User: What is the target, and what is its site like?

Reply: It is a YiiX/YebB-like N1pC/P60 family cysteine hydrolase from Prolixibacteraceae. The site spans helices, strands and loops, mixing aromatic and aliphatic patches with charged side chains. All structures and binding outcomes here are computed, not measured.

User: The target sequence is: MQKLKIIIMLFLVIGGTACPAQQPEVRLQPGDLLFRGAATGNLSEAIDKVTQTETETHFSHVGLVEHVDGSVFVLHADPKGGTCRVLLQEFLQPEKDSVEVVAYRLKAEWQNAIPEALGRARDMLGKPYNFSYILSDTAHYCSEFVHRAFVADSVFQLNPMTFKDPETGDFFPTWVDYYQKLELDIPEGLSGCNPNGMAASDKLERLGQVQ

The starting 73-residue minibinder is: MTLKEVIEKAFDLILDYELAKQRGDEDAEEKMEKYEKEYNEVLEDLKEFVSEEETEFFENHEWDDFNAYMGMG

Structure prediction before any mutation:
């Protein structure tokens, strides 16, 4: 199924007439951030309607671009591989029809942070995924891995986490059950980050959808 | 069951699956197989609320869908 879609995209070059509007391809550079989330659809809208938190973007994952020997890789923290390096094509998840990936770039005055951030990200590979979201030196979650990569230049900020319904002031039952299974107290008020908050940083410019 | 309850049950099983995998106890593979079976049953319940095409979307967005629902990651 997914291989056929790749083949179809290759056919678009030959036509010689006005093709469907093609967006300019985003040319990824080292230090670019790729934010991943579900594309708009009925299920995504249904999730939005039943959630008690709303944001302008619906990113659930983020990775850091690097180039190695002419290939584009992504450094990220993911449950499958922990903190790992994957090929761009693997990060894009082409077998999943409804995945959106959007590229962001640091504004020029922050780009000096990139070489050290890439070095720190490489030094943090091989660690397990952090399901607790409590800051740790030995396990990482996706936005925290990127935050920690850029920590020397204070590029991104942490904020107090909340697990509470803003309408009731009570903890969401789903979070109560989550932390019971982890055998941890809910880390209310502890520092953390998330992909949507990171994408909203004024240090980033949105480049566009990656295809 | 409501759509919200079905979605929350699905995410509860995803967490159980991932924790069993990470902990790596002797019975981890047995637990993961059990949770995967239960998850597929929950996806059948989801069809009461969404199309089969939309159900396939949910099947392909395991942890990312949880993070989107919970506002974390």
């Amino acid at each position: 199924m997914q291989k056929l879609k790749i083949i179809i995209m290759l056919f678009l070059v030959i036509g010689g007439t006005a093709c469907p509007a093609q967006q300019p391809e985003v040319r990824l550079q080292p230090g670019d951030l790729l934010f991943r989330g579900a594309a708009t659809g009925n299920l995504s809208e249904a999730i939005d309607k039943v959630t008690q938190t709303e944001t302008e973007t619906h990113f659930s994952h983020v990775g850091l671009v690097e180039h190695v020997d002419g290939s584009v890789f992504v450094l990220h923290a993911d449950p499958k591989g922990g903190t790992c390096r994957v090929l761009l094509q693997e990060f894009l998840q082409p077998e999943k029809d409804s995945v959106e990936v959007v590229a962001y770039r640091l504004k020029a005055e922050w780009q000096n942070a990139i070489p050290e951030a890439l070095g720190r990200a490489r030094d943090m590979l091989g660690k397990p995924y952090n399901f607790s979201y409590i800051l740790s030196d030995t396990a990482h979650y996706c936005s925290e891995f990127v935050h920690r990569a850029f920590v020397a230049d204070s590029v991104f900020q942490l904020n107090p986490m909340t697990f509470k319904d803003p309408e009731t002031g009570d903890f969401f039952p789903t979070w109560v059950d989550y932390y019971q299974k982890l055998e941890l107290d809910i880390p209310e008020g502890l520092s953390g980050c998330n992909p949507n908050g990171m994408a909203a940083s004024d240090k980033l410019e949105r480049l566009g959808q990656v295809q | 069951m409501t759509l919200k309850e079905v979605i929350e049950k699905a995410f509860d099983l995803i967490l159980d699956y991932e924790l069993a995998k990470q902990r790596g106890d002797e019975d981890a593979e047995e637990k993961m197989e059990k949770y995967e079976k239960e998850y597929n049953e929950v996806l059948e319940d989801l069809k009461e609320f969404v199309s089969e095409e939309e159900t396939e979307f949910f099947e392909n967005h395991e942890w990312d869908d949880f993070n989107a629902y919970m506002g974390m990651g």

How do they meet?

Reply: The binder uses helix 1, helix 3 and its C-terminal tail. Each mutant is compared with the template, meaning the best design so far, initially this one.

User: Does F58Y/M72Y compromise binding?

Reply: No, it is predicted to match the template. In helix 3, Y58 loses phenylalanine's contact with target L43. In the tail, Y72 stays against target Y133, F163 and W175, reaches target M161 and hydrogen-bonds to the target T162 backbone. Gain and loss may cancel, and neither swap is kept.

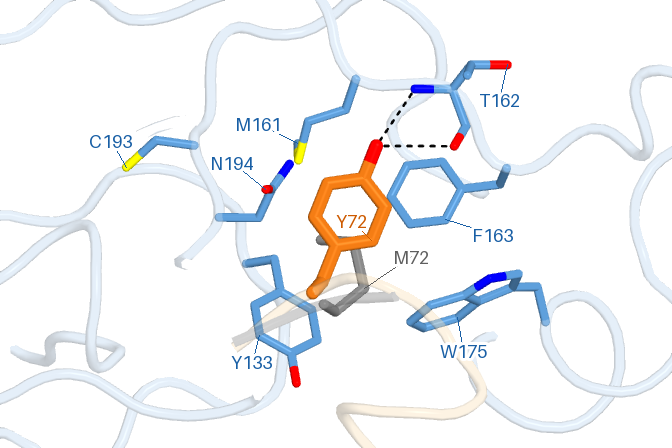
M72Y near target Y133, T162, F163 and W175, with the old side chain gray, the new one orange and target residues blue. Here and below, any dashes link polar atoms that lie close in one sampled model; the text goes by what most predictions agree on, which may be fewer bonds.

User: Suppose D12S/Y69E were present. Would this be a poorer binder?

Reply: No, it is modelled as about equally good. S12 in helix 1 trades a salt bridge to target K181 for hydrogen bonds to target D177 and K181. E69 in helix 3 exchanges packing against target I47 and T51 for a hydrogen bond to target H58. The new polar contacts may compensate, and the template stays.

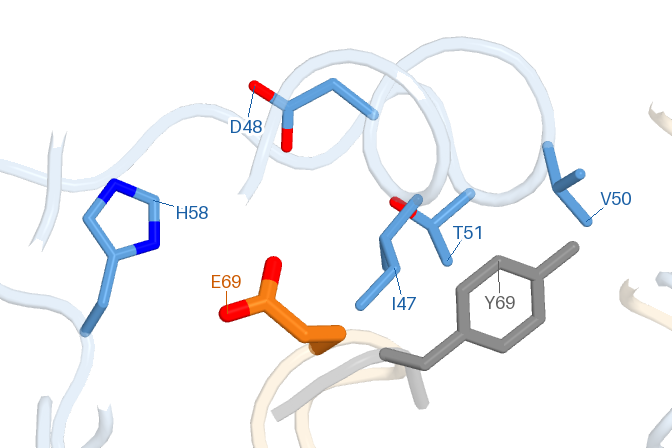
Y69E near target I47, T51 and H58.

User: What consequence does E54N/Y69S have?

Reply: Predicted binding weakens, so both are dropped. In helix 3, E54 rests against target N42, and Y69 against target I47 and T51. Shorter side chains may lose that support, but the mutant cannot be placed reliably enough to tell.

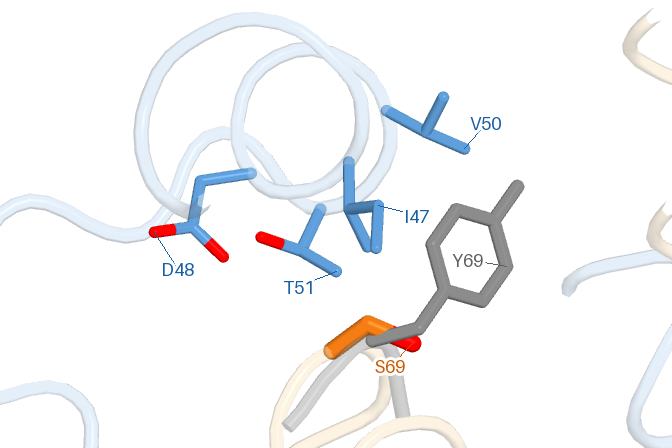
Y69S near target I47, V50 and T51.

User: Is the effect of H61V/M70L on affinity positive, negative or null?

Reply: Roughly null in the prediction. In helix 3, V61 gives up histidine's contacts with target K96 and V99, while L70 keeps target W175 but loses target T174. A new salt bridge from binder D65 to target K96 may offset this. The template is unchanged.

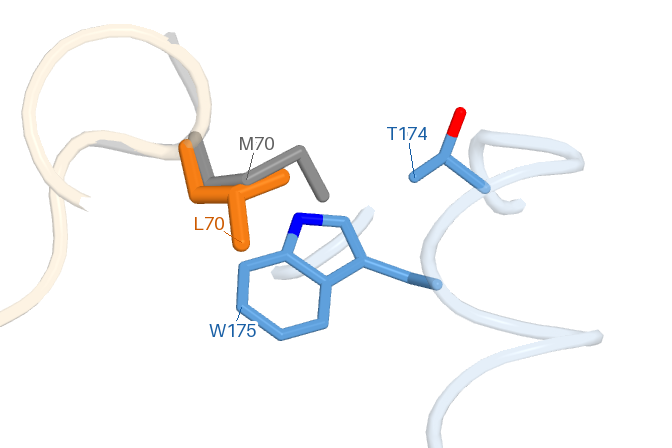
M70L beside target T174 and W175.

User: After I7T/E54F, how well does it bind?

Reply: It is expected to bind less well, so neither is kept. I7 in helix 1 only grazes target I47 and V50, and E54 meets target N42. The mutant's placement is uncertain, so contacts cannot explain the decline.

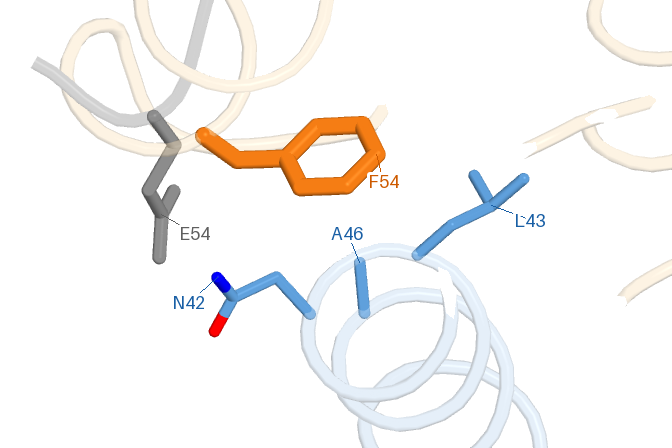
E54F near target N42, L43 and A46.

User: Does F57V/H61N compromise binding?

Reply: No, it is a large predicted improvement and becomes the template. In helix 3, F57 lies against target A38, L43 and S98, and H61 against target K96 and V99, whereas their replacements hardly reach the target. Elsewhere, binder L15, F58 and W63 gain contacts with target F131, I47 and K80 respectively, though some polar links vanish. Less bulk may let the binder settle better, but neither swap can be credited alone.

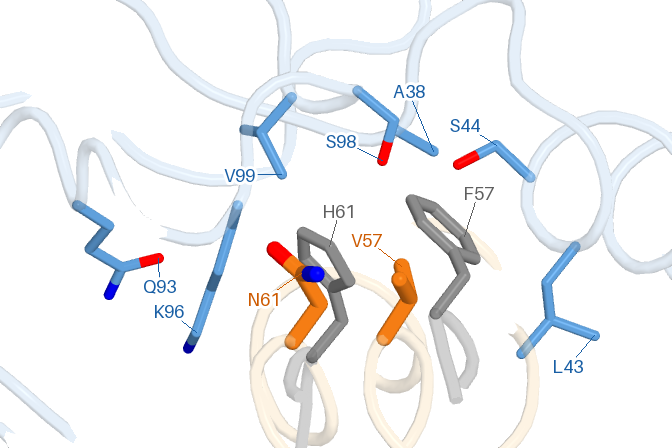
F57V/H61N near target A38, L43, K96, S98 and V99.

User: Suppose E59K/E62A were present. Would this be a poorer binder?

Reply: Yes, far poorer by prediction, and the template stays. Neither helix 3 position holds a steady target contact before or after, yet the binder shifts, and its F58 and W63 lose target I47 and K80. The altered charge might be responsible.

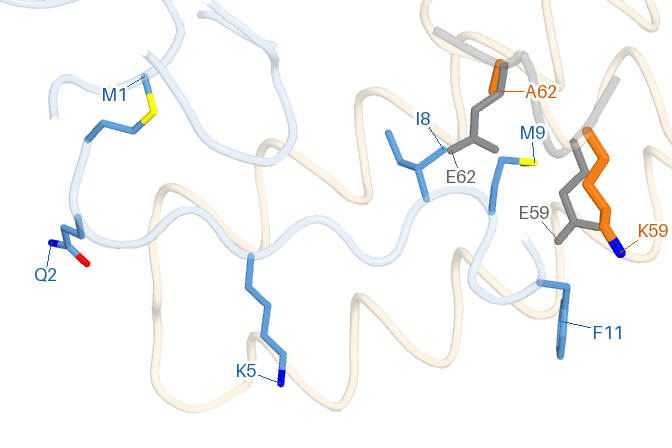
E59K/E62A with target M1, Q2 and K5.

User: What does I14W/E62Y do to binding?

Reply: Modelled binding becomes much weaker, so both are discarded. Neither position 14 in helix 1 nor position 62 steadily engages the target, before or after. Binder W63 loses target K80 and gains packing with target Y129, which hardly explains so large a drop.

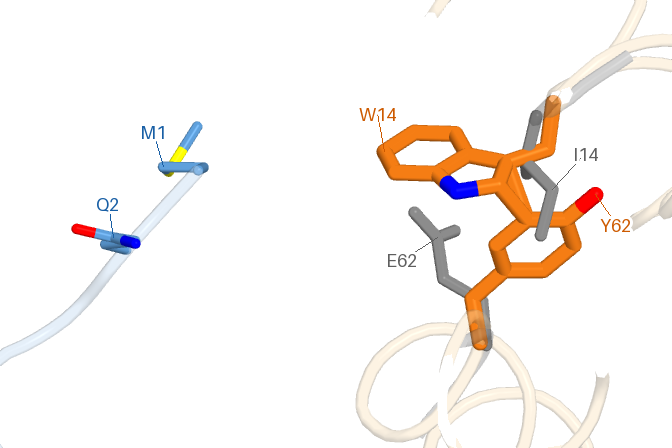
I14W/E62Y with target M1 and Q2.

User: Is the effect of V42A/N67H positive, negative or null?

Reply: Positive for predicted affinity, making this the template. Position 42 in helix 2 has no lasting target contact either way. In helix 3, N67 rests against target S60, while H67 hydrogen-bonds to target Y133. A polar ring may suit that tyrosine, though the swaps are not separated. The gain comes despite binder G73 losing hydrogen bonds to target C142 and S143.

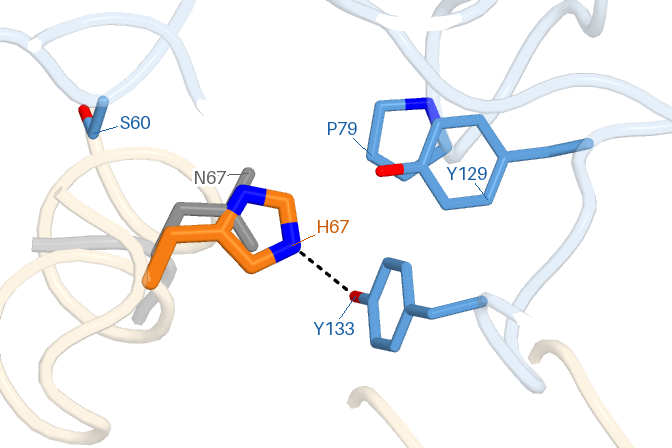
N67H near target S60, Y129 and Y133.

User: After E18R/V50E, how well does it bind?

Reply: Much less well, the prediction suggests, so the template stands. In helix 1, R18 keeps target F131 but loses target K80, plausibly through repulsion between positive charges. Binder K21 and E62 also lose their links to that lysine. Binder loop position 50, previously unengaged, gains a hydrogen bond to target N42.

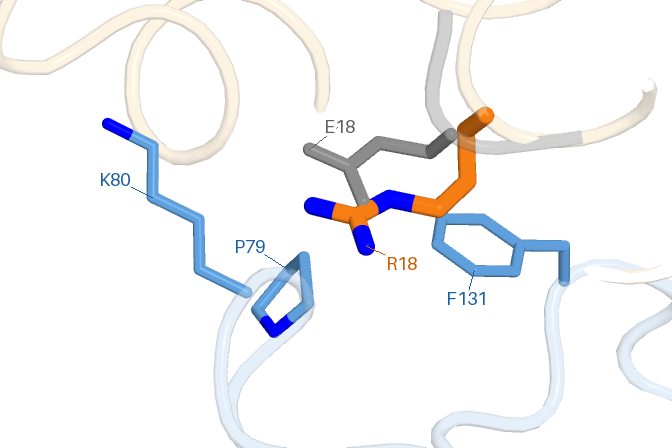
E18R near target P79, K80 and F131.

User: Does D64T/F66V compromise binding?

Reply: Yes, severely in the model, and neither is kept. In helix 3, D64 forms a salt bridge with target R36 and a backbone hydrogen bond to target S60; neutral threonine makes neither. V66 retains contact with target Y178 and adds target Y133, but lacks phenylalanine's broad ring. The lost charge pair is a likely contributor.

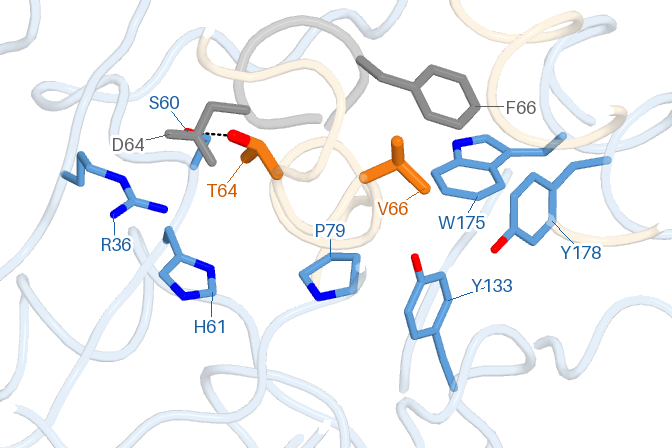
D64T/F66V near target R36, S60, Y133 and Y178.

User: Suppose E62D/H67N were present. Would binding be poorer?

Reply: Yes, it is predicted to be far poorer, so the template stays. In this template E62 forms a salt bridge with target K80. The shorter D62 pairs with target K96 instead, and the binder shifts. N67 still hydrogen-bonds to target Y133, so that bond cannot explain the difference.

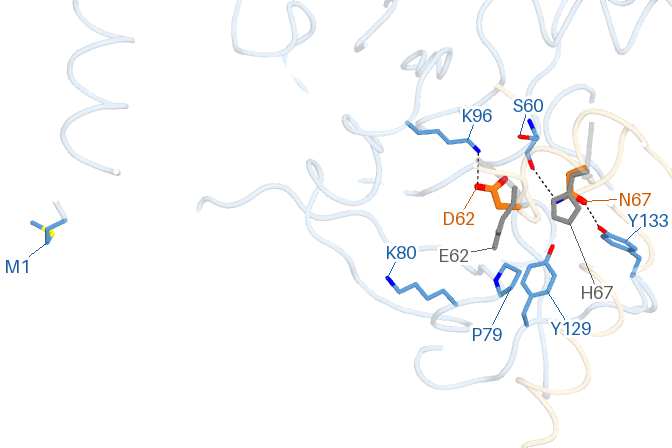
E62D/H67N near target S60, K80, K96 and Y133.

User: What consequence does I14M/N60H have?

Reply: Essentially none for computed binding, and neither is carried forward. Position 14 loses only a faint touch on target M1. In helix 3, H60 trades a hydrogen bond to target K5 for packing against target E95 and K96, apparently an even exchange.

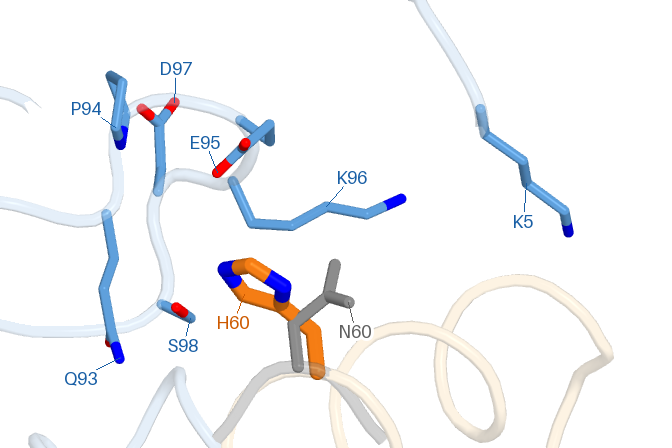
N60H near target K5, E95 and K96.

User: Is the effect of V50M/D64W positive, negative or null?

Reply: Strongly negative for predicted affinity, so both are dropped. Binder position 50 stays unengaged. W64 abandons target R36 and S60 for target P79 and K80, and the binder moves. As with threonine, losing the carboxylate probably matters, and bulk may add to the cost.

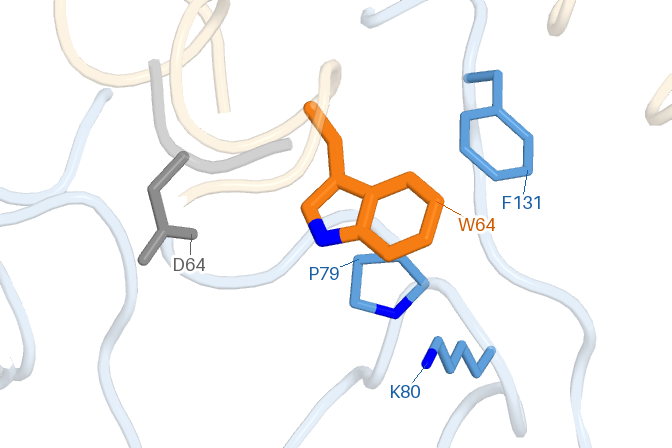
D64W near target P79, K80 and F131, with the old binder laid onto the new pose.

User: After D65M/Y69V, how well does it bind?

Reply: It is expected to bind better and becomes the template. In helix 3, D65 only brushes target A38, A39 and L43, whereas M65 nestles against target A38 and I47, a greasy patch that plausibly prefers methionine. V69 trades tyrosine's contacts with target T51 and T174 for target V50 and a backbone hydrogen bond with target Q52. Either swap, or both, could supply the gain.

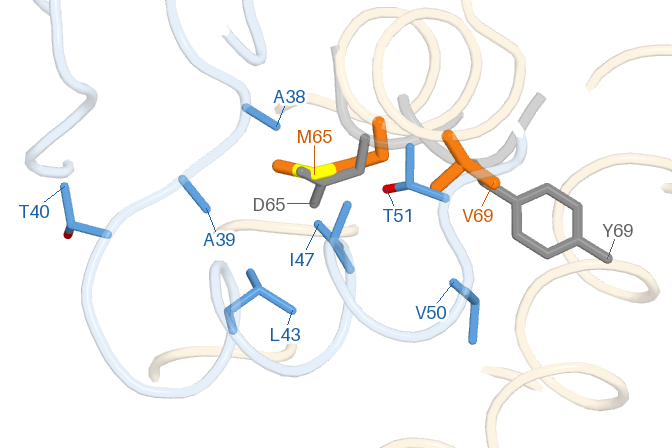
D65M/Y69V near target A38, I47, V50 and T51.

User: Which design is best overall?

Reply: The one carrying V42A/F57V/H61N/D65M/N67H/Y69V, predicted to bind far better than the start, with a confidently modelled interface: MTLKEVIEKAFDLILDYELAKQRGDEDAEEKMEKYEKEYNEALEDLKEFVSEEETEVFENNEWDMFHAVMGMG

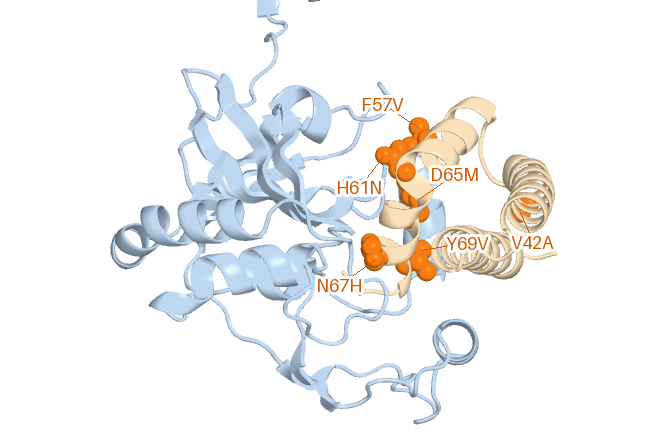
The final complex, with the target pale blue, the binder pale orange and side chains that differ from the start as orange spheres.

User: What does this target want from a binder?

Reply: The predictions favor an interface centered on binder helix 3: acidic D64 facing target R36, aromatic W63 and F66 against target Y178, and a hydrogen-bonding H67 by target Y129 and Y133. They also favor nonpolar M65 and V69 near target I47 and V50, and modest side chains at binder positions 57 and 61, although these preferences come from paired swaps.

Around that center, binder M70 and M72 cover target W175, while helix 1 offers acidic D12 and D16 to target K181 and nonpolar L15 and L19 to target L182. The predictions argue against replacing binder D64 or E62, or placing a positive charge at binder position 18, beside target K80. More tentatively, they favor keeping binder E54 by target N42.